# Designing a nanobody against a winged helix-turn-helix regulator

The target is a winged helix-turn-helix transcriptional regulator from an unclassified Escherichia.

Target sequence: MNTELNFDDETGVLMFGKKSTRLSPKEAALFSSLMHKQQSDSILPRNELAQSVWGERWEVISNNNIQQLILQLRRKIDAVGGPVIIENIYKRGYKMTIHAQGAGNAIRRNLITRFVSLILNFI

Starting nanobody, numbered sequentially along the chain: QVQLVESGGGLVQAGGSLRLSCAASGRTSSILGMGWFRQAPGKERDIVAAIVVKNGRTYYADSVKGRFTISRDNAKNTVYLQMNSLKPEDTAVYYCNALIALPEPNEFEYSWGQGTQVTVSS

Folding the sequences together gives this model.
Amino acid sequence: MNTELNFDDETGVLMFGKKSTRLSPKEAALFSSLMHKQQSDSILPRNELAQSVWGERWEVISNNNIQQLILQLRRKIDAVGGPVIIENIYKRGYKMTIHAQGAGNAIRRNLITRFVSLILNFI
Amino acid sequence: QVQLVESGGGLVQAGGSLRLSCAASGRTSSILGMGWFRQAPGKERDIVAAIVVKNGRTYYADSVKGRFTISRDNAKNTVYLQMNSLKPEDTAVYYCNALIALPEPNEFEYSWGQGTQVTVSS
């Protein structure tokens, strides 16, 4: 049984166990940024988050926009049963934590994620 | 949901041929694509070939290109793997997998068969 949360940054496919979902471009950018910070057990600061997702328009992005995107990403992670928590760290930003044994670095591309990506790219 | 049953494995001499079948049952209208995987003793499972249901496009691992052909019978919801010019290195348990669309947008599930043994003797 696959116990790792897997993510393909080329296609936005997120997978855990037998379930997968495709993240939107903004959700994928957010997940990538949170995953990078998770590797060093660090908080993703609000401004860095906004820059990574909205690029040059980051200064005009409201807290509500960020909160809505975080909610959307949480729903996608929950849809696959991914063993991660995204915390709002008051006045600091957001932090992602992986809790399950065998939940590895989601950058890793696994066999099933590749299969899913192949099928979805040709549809 | 979707159940997959593989068949057609066996013992064959190098240079020989086998045809594997994977019959799908259940919610087969939700299948987006199907593929063959294999796992040799002591090795990780690896993709061999895949086919997209809607448009028939295919993928092959480099190690099997020109020797293996994946095909699908839409009427029977069955996928085949024609394996020609078999080598001892092709010895493995072969598994079928199907990618299944879920009712929620952009959500997918996959299903494995139990596998069928292919043994290629030199």
């Amino acid at each position: 049984m696959n116990t790792e949360l897997n993510f393909d940054d080329e296609t936005g496919v997120l997978m855990f166990g037998k379930k997968s979902t495709r993240l939107s471009p903004k959700e994928a950018a957010l997940f990538s940024s949170l995953m990078h910070k998770q590797q060093s057990d660090s908080i993703l600061p609000r401004n860095e988050l906004a820059q990574s997702v909205w690029g040059e328009r980051w200064e005009v992005i409201s807290n509500n926009n960020i909160q809505q995107l975080i909610l959307q990403l949480r729903r996608k992670i929950d849809a696959v049963g991914g063993p991660v928590i995204i915390e709002n760290i008051y006045k600091r930003g957001y932090k992602m934590t992986i809790h399950a044994q065998g939940a590895g670095n989601a950058i890793r591309r696994n066999l099933i994620t590749r299969f899913v990506s192949l099928i979805l790219n040709f549809i | 949901q979707v159940q997959l049953v593989e068949s057609g494995g066996g013992l064959v001499q190098a240079g020989g041929s086998l045809r594997l079948s994977c019959a799908a049952s259940g919610r087969t209208s939700s299948i987006l694509g199907m593929g063959w995987f294999r796992q040799a003793p002591g090795k990780e499972r690896d993709i061999v070939a895949a086919i997209v249901v809607k448009n028939g496009r295919t993928y092959y691992a480099d190690s099997v290109k020109g020797r293996f052909t994946i095909s699908r019978d839409n009427a029977k919801n069955t996928v085949y793997l024609q394996m020609n010019s078999l080598k001892p290195e092709d010895t493995a348990v072969y598994y079928c997998n199907a990618l299944i669309a879920l009712p929620e947008p952009n959500e997918f599930e996959y299903s494995w068969g139990q596998g069928t043994q292919v043994t290629v003797s030199s």

Every structure and outcome here is a computed prediction, not a laboratory measurement.

## CDR1, CDR3 and the target's strand

Do the nanobody changes L32M and E107M compromise recognition of the target? No, predicted recognition improves. The starting design has no reliable placement on the target, but this variant does. In CDR3, M107 rests against target K19, A79 and V80, while M32 in CDR1 only grazes target I119, L120 and I123. Methionine plausibly suits the nonpolar A79 and V80 better than a charged glutamate, though either change could be responsible. Both are kept in the parent, the best design so far, on which each new variant is built.

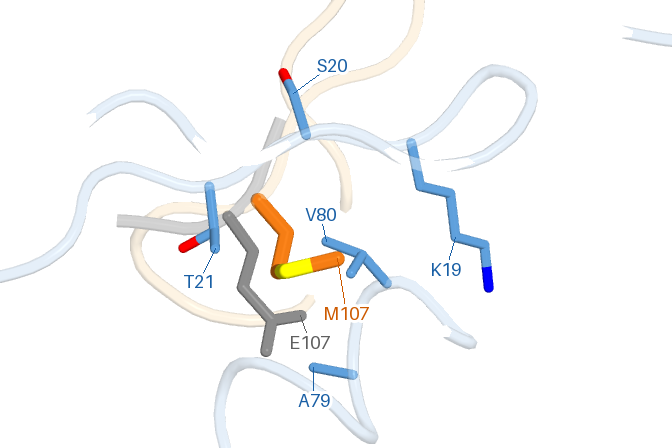
E107M near target K19, A79 and V80, with the old side chain gray, the new one orange and target residues blue. The close-ups each come from a single predicted structure, whose polar contacts are dashed; the text goes by what most predictions agree on, which may be fewer bonds.

How would N106D and Y110K, both in CDR3, alter the interaction? They are predicted to leave it about the same, so the parent stays. D106 keeps a backbone hydrogen bond to target T21 and trades asparagine's other bonds to T21 and R22 for a salt bridge with target K76. Y110 lay against target M15, K18 and I112; K110 touches M15, I112 and V116 and bonds to the backbone of G17 and K18. Elsewhere, binder D46 loses its salt bridge to target R114, so gains and losses may cancel.

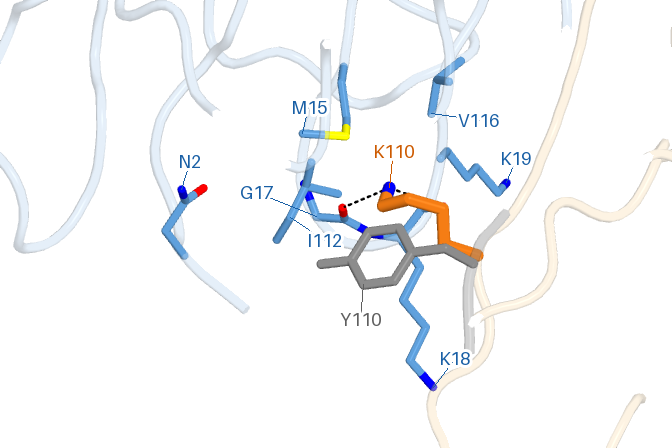
Y110K beside target M15, G17, K18, I112 and V116.

## The helix around target F115 and the neighboring strand

Would you agree that G35T with Y59F makes a better binder than the parent? The prediction disagrees: it binds worse and has no dependable placement. In the parent, G35 in CDR1 just reaches target F115, and Y59 in CDR2 leans on target L118 and F122. Threonine may crowd a spot where glycine leaves room, or the tyrosine hydroxyl may matter.

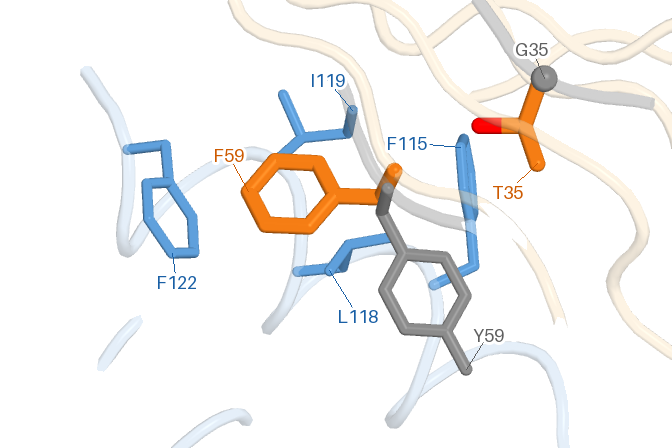
Y59F and G35T with target F115, L118, I119 and F122.

Imagine the parent with only L99F and L102E added in CDR3: how would its affinity compare? Predicted affinity is lower, and the binding position becomes uncertain. L99 sat against target V116 and I119, and L102 against target K19. A glutamate near lysine might seem attractive, but it gives up leucine's nonpolar surface and is costly to strip of water. This pair alone cannot show which change is at fault.

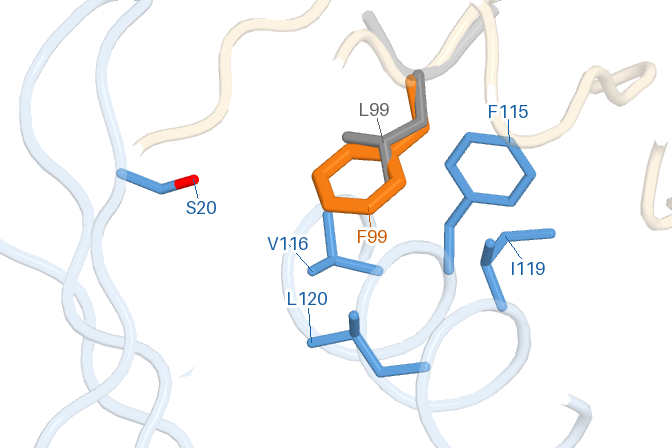
L99F among target F115, V116, I119 and L120.

Does G33M together with R57E compromise recognition? Yes, predicted recognition suffers greatly, and no convincing complex forms. G33 in CDR1 lightly touched target F115 and I119, while R57 in CDR2 lay against target F122 and hydrogen-bonded to its backbone. Methionine may be too large so near the helix, and a glutamate side chain cannot donate hydrogen bonds as arginine does.

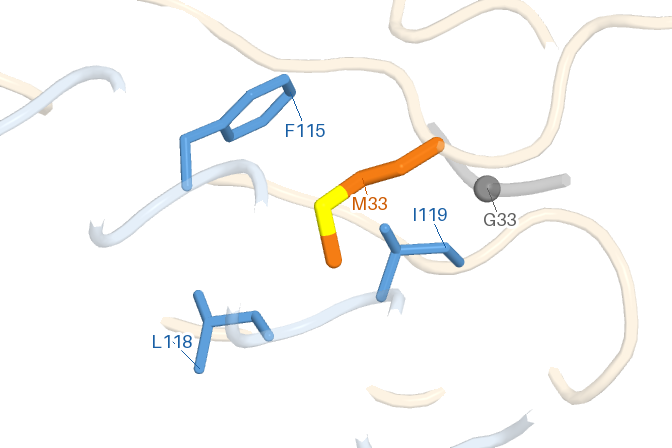
G33M facing target F115, L118 and I119.

What would N106G alone do to the interaction? It likely wouldn't alter it, according to the prediction, and the parent keeps N106. Glycine retains the backbone hydrogen bond to target T21 but drops the side-chain bonds to T21 and the R22 backbone. Those bonds seem to add little, perhaps because water can satisfy the same groups.

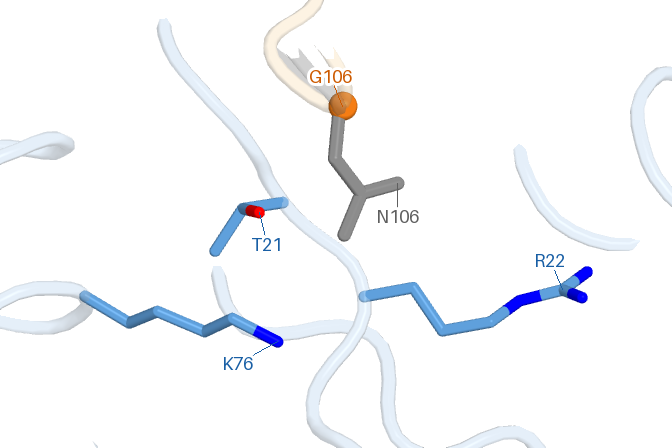
N106G near target T21, R22 and K76.

Is it fair to claim that L99K with Y110R binds better than the parent? No, it is predicted to bind far worse, with no settled position on the target. L99 met target V116 and I119, and Y110 met target M15, K18 and I112. Both changes bring positive charge to largely nonpolar surroundings, where burying it is probably costly, but their effects cannot be separated.

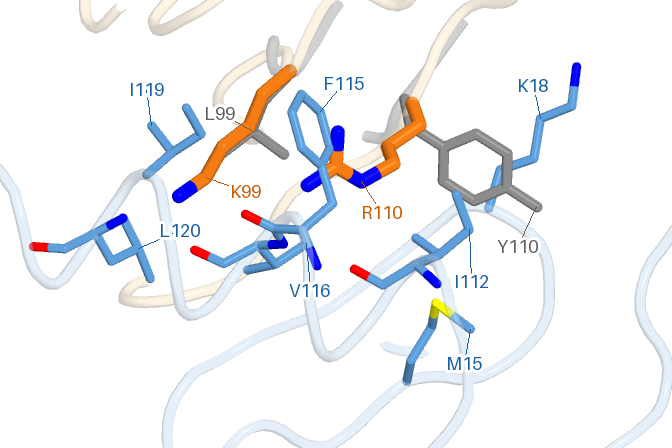
Y110R and L99K, laid onto the parent's pose, with target M15, K18, I112, V116 and I119.

Picture a variant differing only by A50W and L102Q: where would its affinity stand? It is expected to fall below the parent's, and its placement is unreliable. A50 in CDR2 skimmed target F115, L118 and I119, but a light contact need not mean there is room for tryptophan. Glutamine also puts a polar group where L102 met target K19, so either change could hurt.

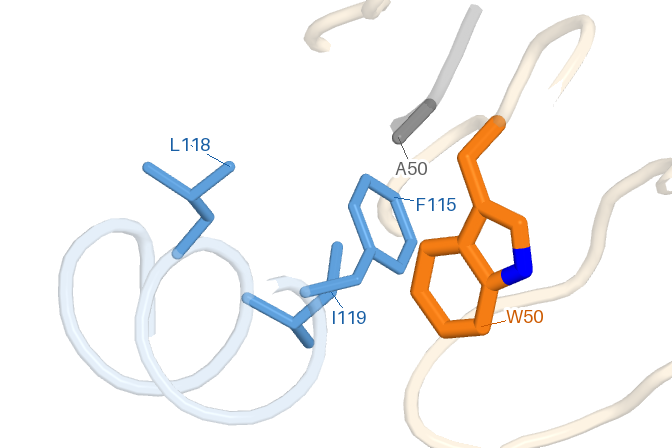
A50W facing target F115, L118 and I119.

Does V52A in CDR2 impair recognition? No, predicted recognition is essentially unaffected, and the parent is retained. Valine touched target I119 and F122, whereas alanine reaches only F122. The contact with I119 from this position appears dispensable.

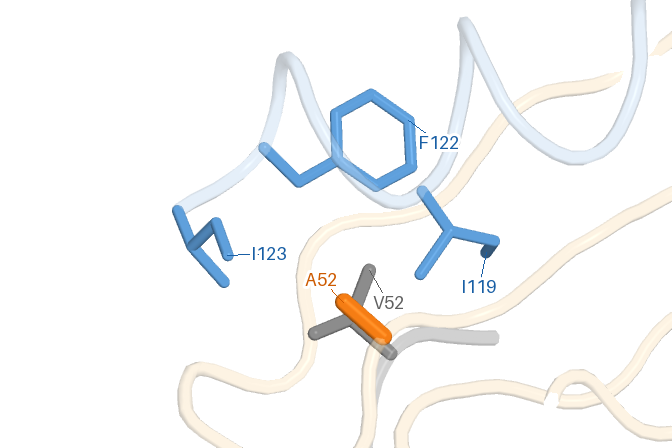
V52A beside target I119, F122 and I123.

How would G35F and L102M affect the interaction? They are predicted to weaken it, leaving no well-defined complex. Phenylalanine adds a ring where G35 narrowly met target F115, and methionine replaces the leucine against target K19. Because the second change is chemically mild, crowding at position 35 is a reasonable suspicion, though unproven.

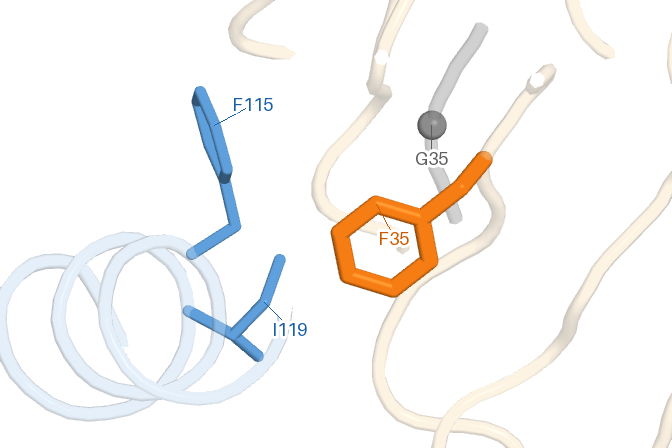
G35F next to target F115 and I119.

Suppose someone says G33R alone makes a better binder: should you agree? You should disagree, as modelled binding is far worse and the nanobody loses its clear placement. Glycine made only glancing contact with target F115 and I119. A long, charged side chain probably finds neither space nor a polar partner there, and this time a single change accounts for the loss.

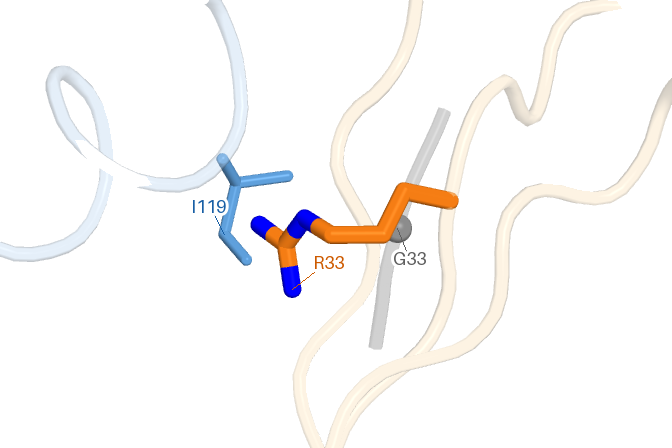
G33R next to target I119.

## Where CDR3 meets target K18 and I112

If a variant differed from the parent only by Y110N, how would its affinity compare? Predicted affinity is far higher, and this variant becomes the parent. Tyrosine's packing against target M15, K18 and I112 gives way to a hydrogen bond between the backbones of N110 and target K18. Binder F37 now reaches target I112 and binder L99 reaches target L120, although binder R45 leaves target L111. The backbone bond alone is unlikely to explain the gain, since K110 made it too. More plausibly, a compact residue lets the surrounding surfaces settle together.

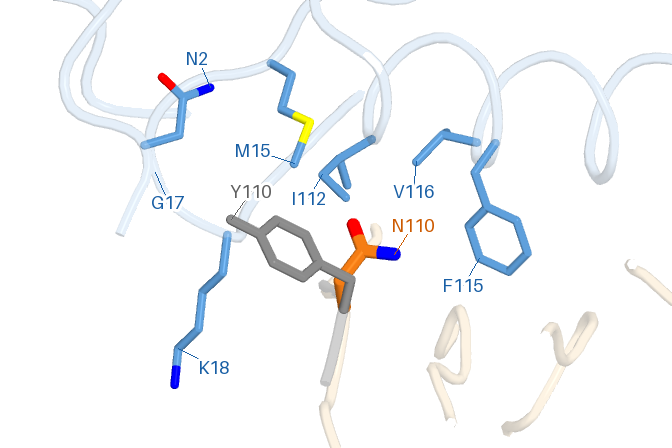
Y110N among target M15, G17, K18, I112 and V116.

Do M32V and N110F compromise recognition? Yes, severely in the prediction, which no longer places the nanobody with any certainty. In this parent, M32 nestles against target L120 and I123, and N110 has its backbone bond to target K18. Phenylalanine restores tyrosine-like bulk, probably undoing the closer fit, while the shorter valine may also fall short of methionine's contacts.

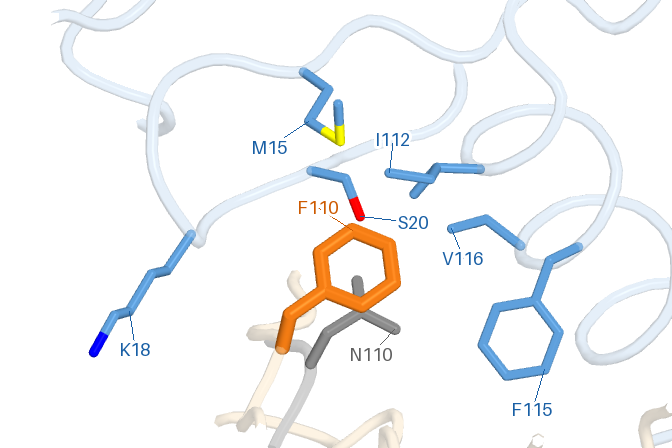
N110F among target M15, K18, I112 and V116.

## The loops across the helix and strand

What would G33T with R57L do to the interaction? The pair is predicted to weaken it. T33 presses against target I119, which glycine only brushed, but L57 finds no stable contact to replace arginine's on target F122. Binder M32 and V52 lose target L120 and I119 respectively, and binder N55 loses its hydrogen bond to the F122 backbone. Even a modest side chain at 33 may push the loops off the helix, though removing arginine could also contribute.

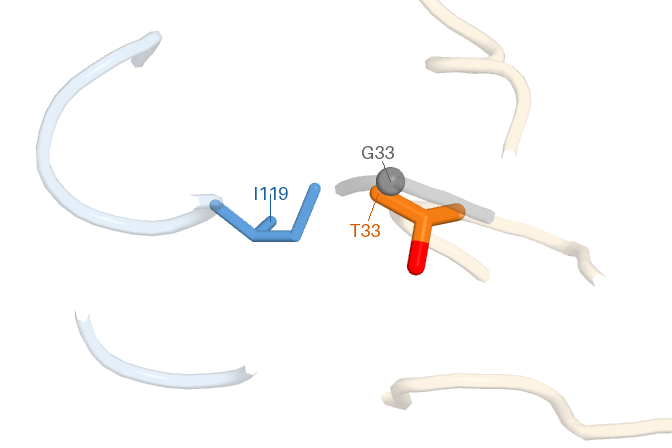
G33T next to target I119.

Would you accept that N106D with N110R outdoes the parent? The prediction says otherwise: it binds far worse. D106 again exchanges side-chain hydrogen bonds for a salt bridge with target K76, and its backbone bonds to target T21 and R22. R110 keeps the backbone bond to target K18, adds a bond to G17 and touches M15, I112 and V116. Yet binder M32 loses target L120, and binder N97 loses target F115. Since position 106 tolerated glycine, bulk at 110 is the likelier cause, despite its added contacts.

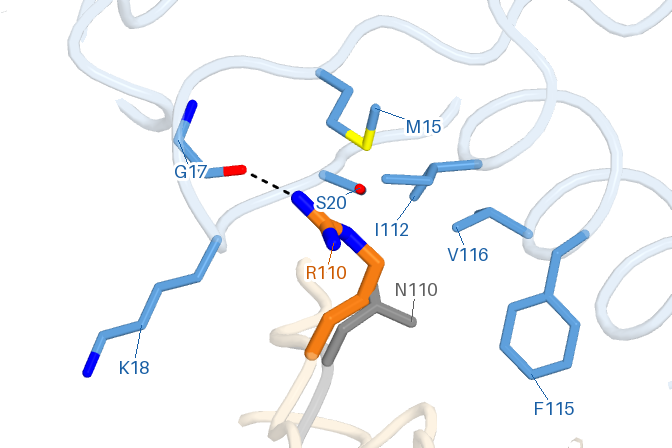
N110R among target M15, G17, K18, I112 and V116.

Imagine adding only G35W and I51W: how would affinity compare with the parent's? Computed affinity is lower. W35 lies against target F115 and I119, where glycine hardly met F115, while W51 in CDR2 loses isoleucine's faint touch on I119. Binder F37 and N97 both part from F115, and binder N55 loses its bond to target F122. The tryptophan at 35 may win its contacts by displacing others, though W51 could also distort its loop.

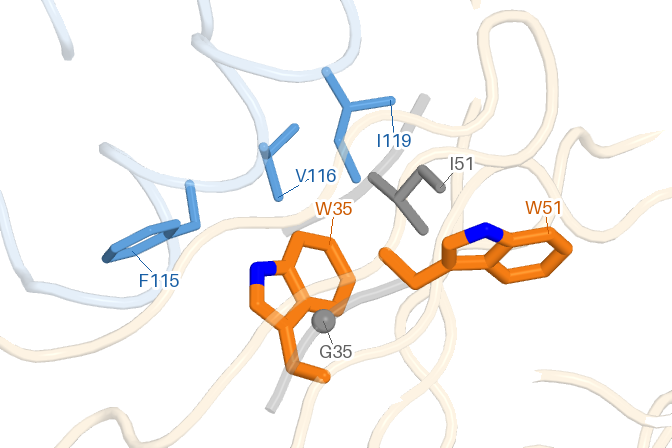
G35W and I51W with target F115, V116 and I119.

Do V52A and L99F together compromise recognition? No, predicted recognition improves, and both changes are kept. F99 holds leucine's contacts with target V116, I119 and L120 and adds F115, while A52 again keeps target F122 and releases I119. Binder R45, K54 and Y59 gain contacts with target L111, I123 and F122 respectively, as binder M32 and F108 lose L120. An aromatic ring plausibly suits this nonpolar helix face, which casts suspicion on L102E in the earlier pairing. Still, L99F is never tested alone, and V52A was neutral in a different parent.

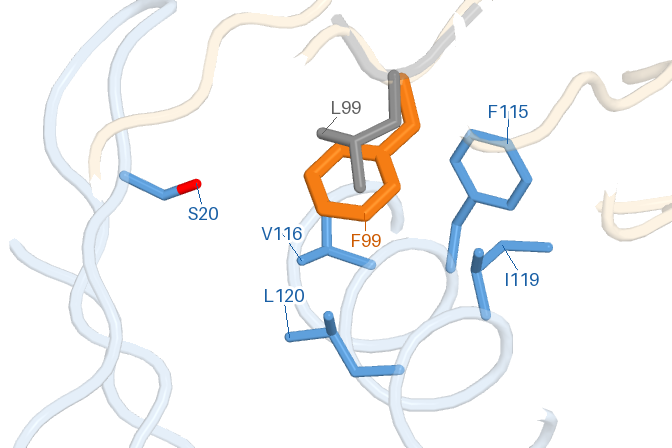
L99F with target S20, F115, V116, I119 and L120.

## The interface as a whole

The best design carries L32M, V52A, L99F, E107M and Y110N. It forms a confidently modelled interface and is predicted to bind far better than the starting nanobody.

Final sequence: QVQLVESGGGLVQAGGSLRLSCAASGRTSSIMGMGWFRQAPGKERDIVAAIAVKNGRTYYADSVKGRFTISRDNAKNTVYLQMNSLKPEDTAVYYCNAFIALPEPNMFENSWGQGTQVTVSS

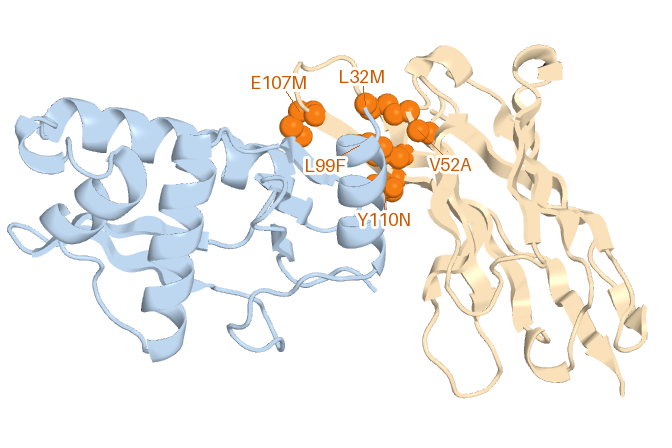
The final complex, with the target pale blue, the binder pale orange and side chains that differ from the start as orange spheres.

The predictions favor a binder that covers the target's helix from L111 to F122 with mostly nonpolar surface. Binder F37, I47, A50, N97 and F99 surround target F115, with the hydrophobic residue at 99 also spanning V116, I119 and L120. Binder A52, N55, R57 and Y59 gather around target F122. From the framework, R45 and W112 meet target L111 and I112, and D46 forms a salt bridge with target R114.

Along target K18 to R22, the predictions favor backbone hydrogen bonds from binder N106, F108 and N110. The side chain at 106 appears optional, methionine at 107 offers a nonpolar partner to target A79, and compact asparagine at 110 brings the clearest single gain.

They also favor leaving room, with glycine at binder positions 33 and 35 and alanine at 50. They argue against long or aromatic side chains at 110, positive charge at 99 and replacement of R57 or L102, although most of these warnings rest on paired changes. Above all, they disfavor extra bulk that gains local contacts while loosening the rest of the nanobody's hold on the helix.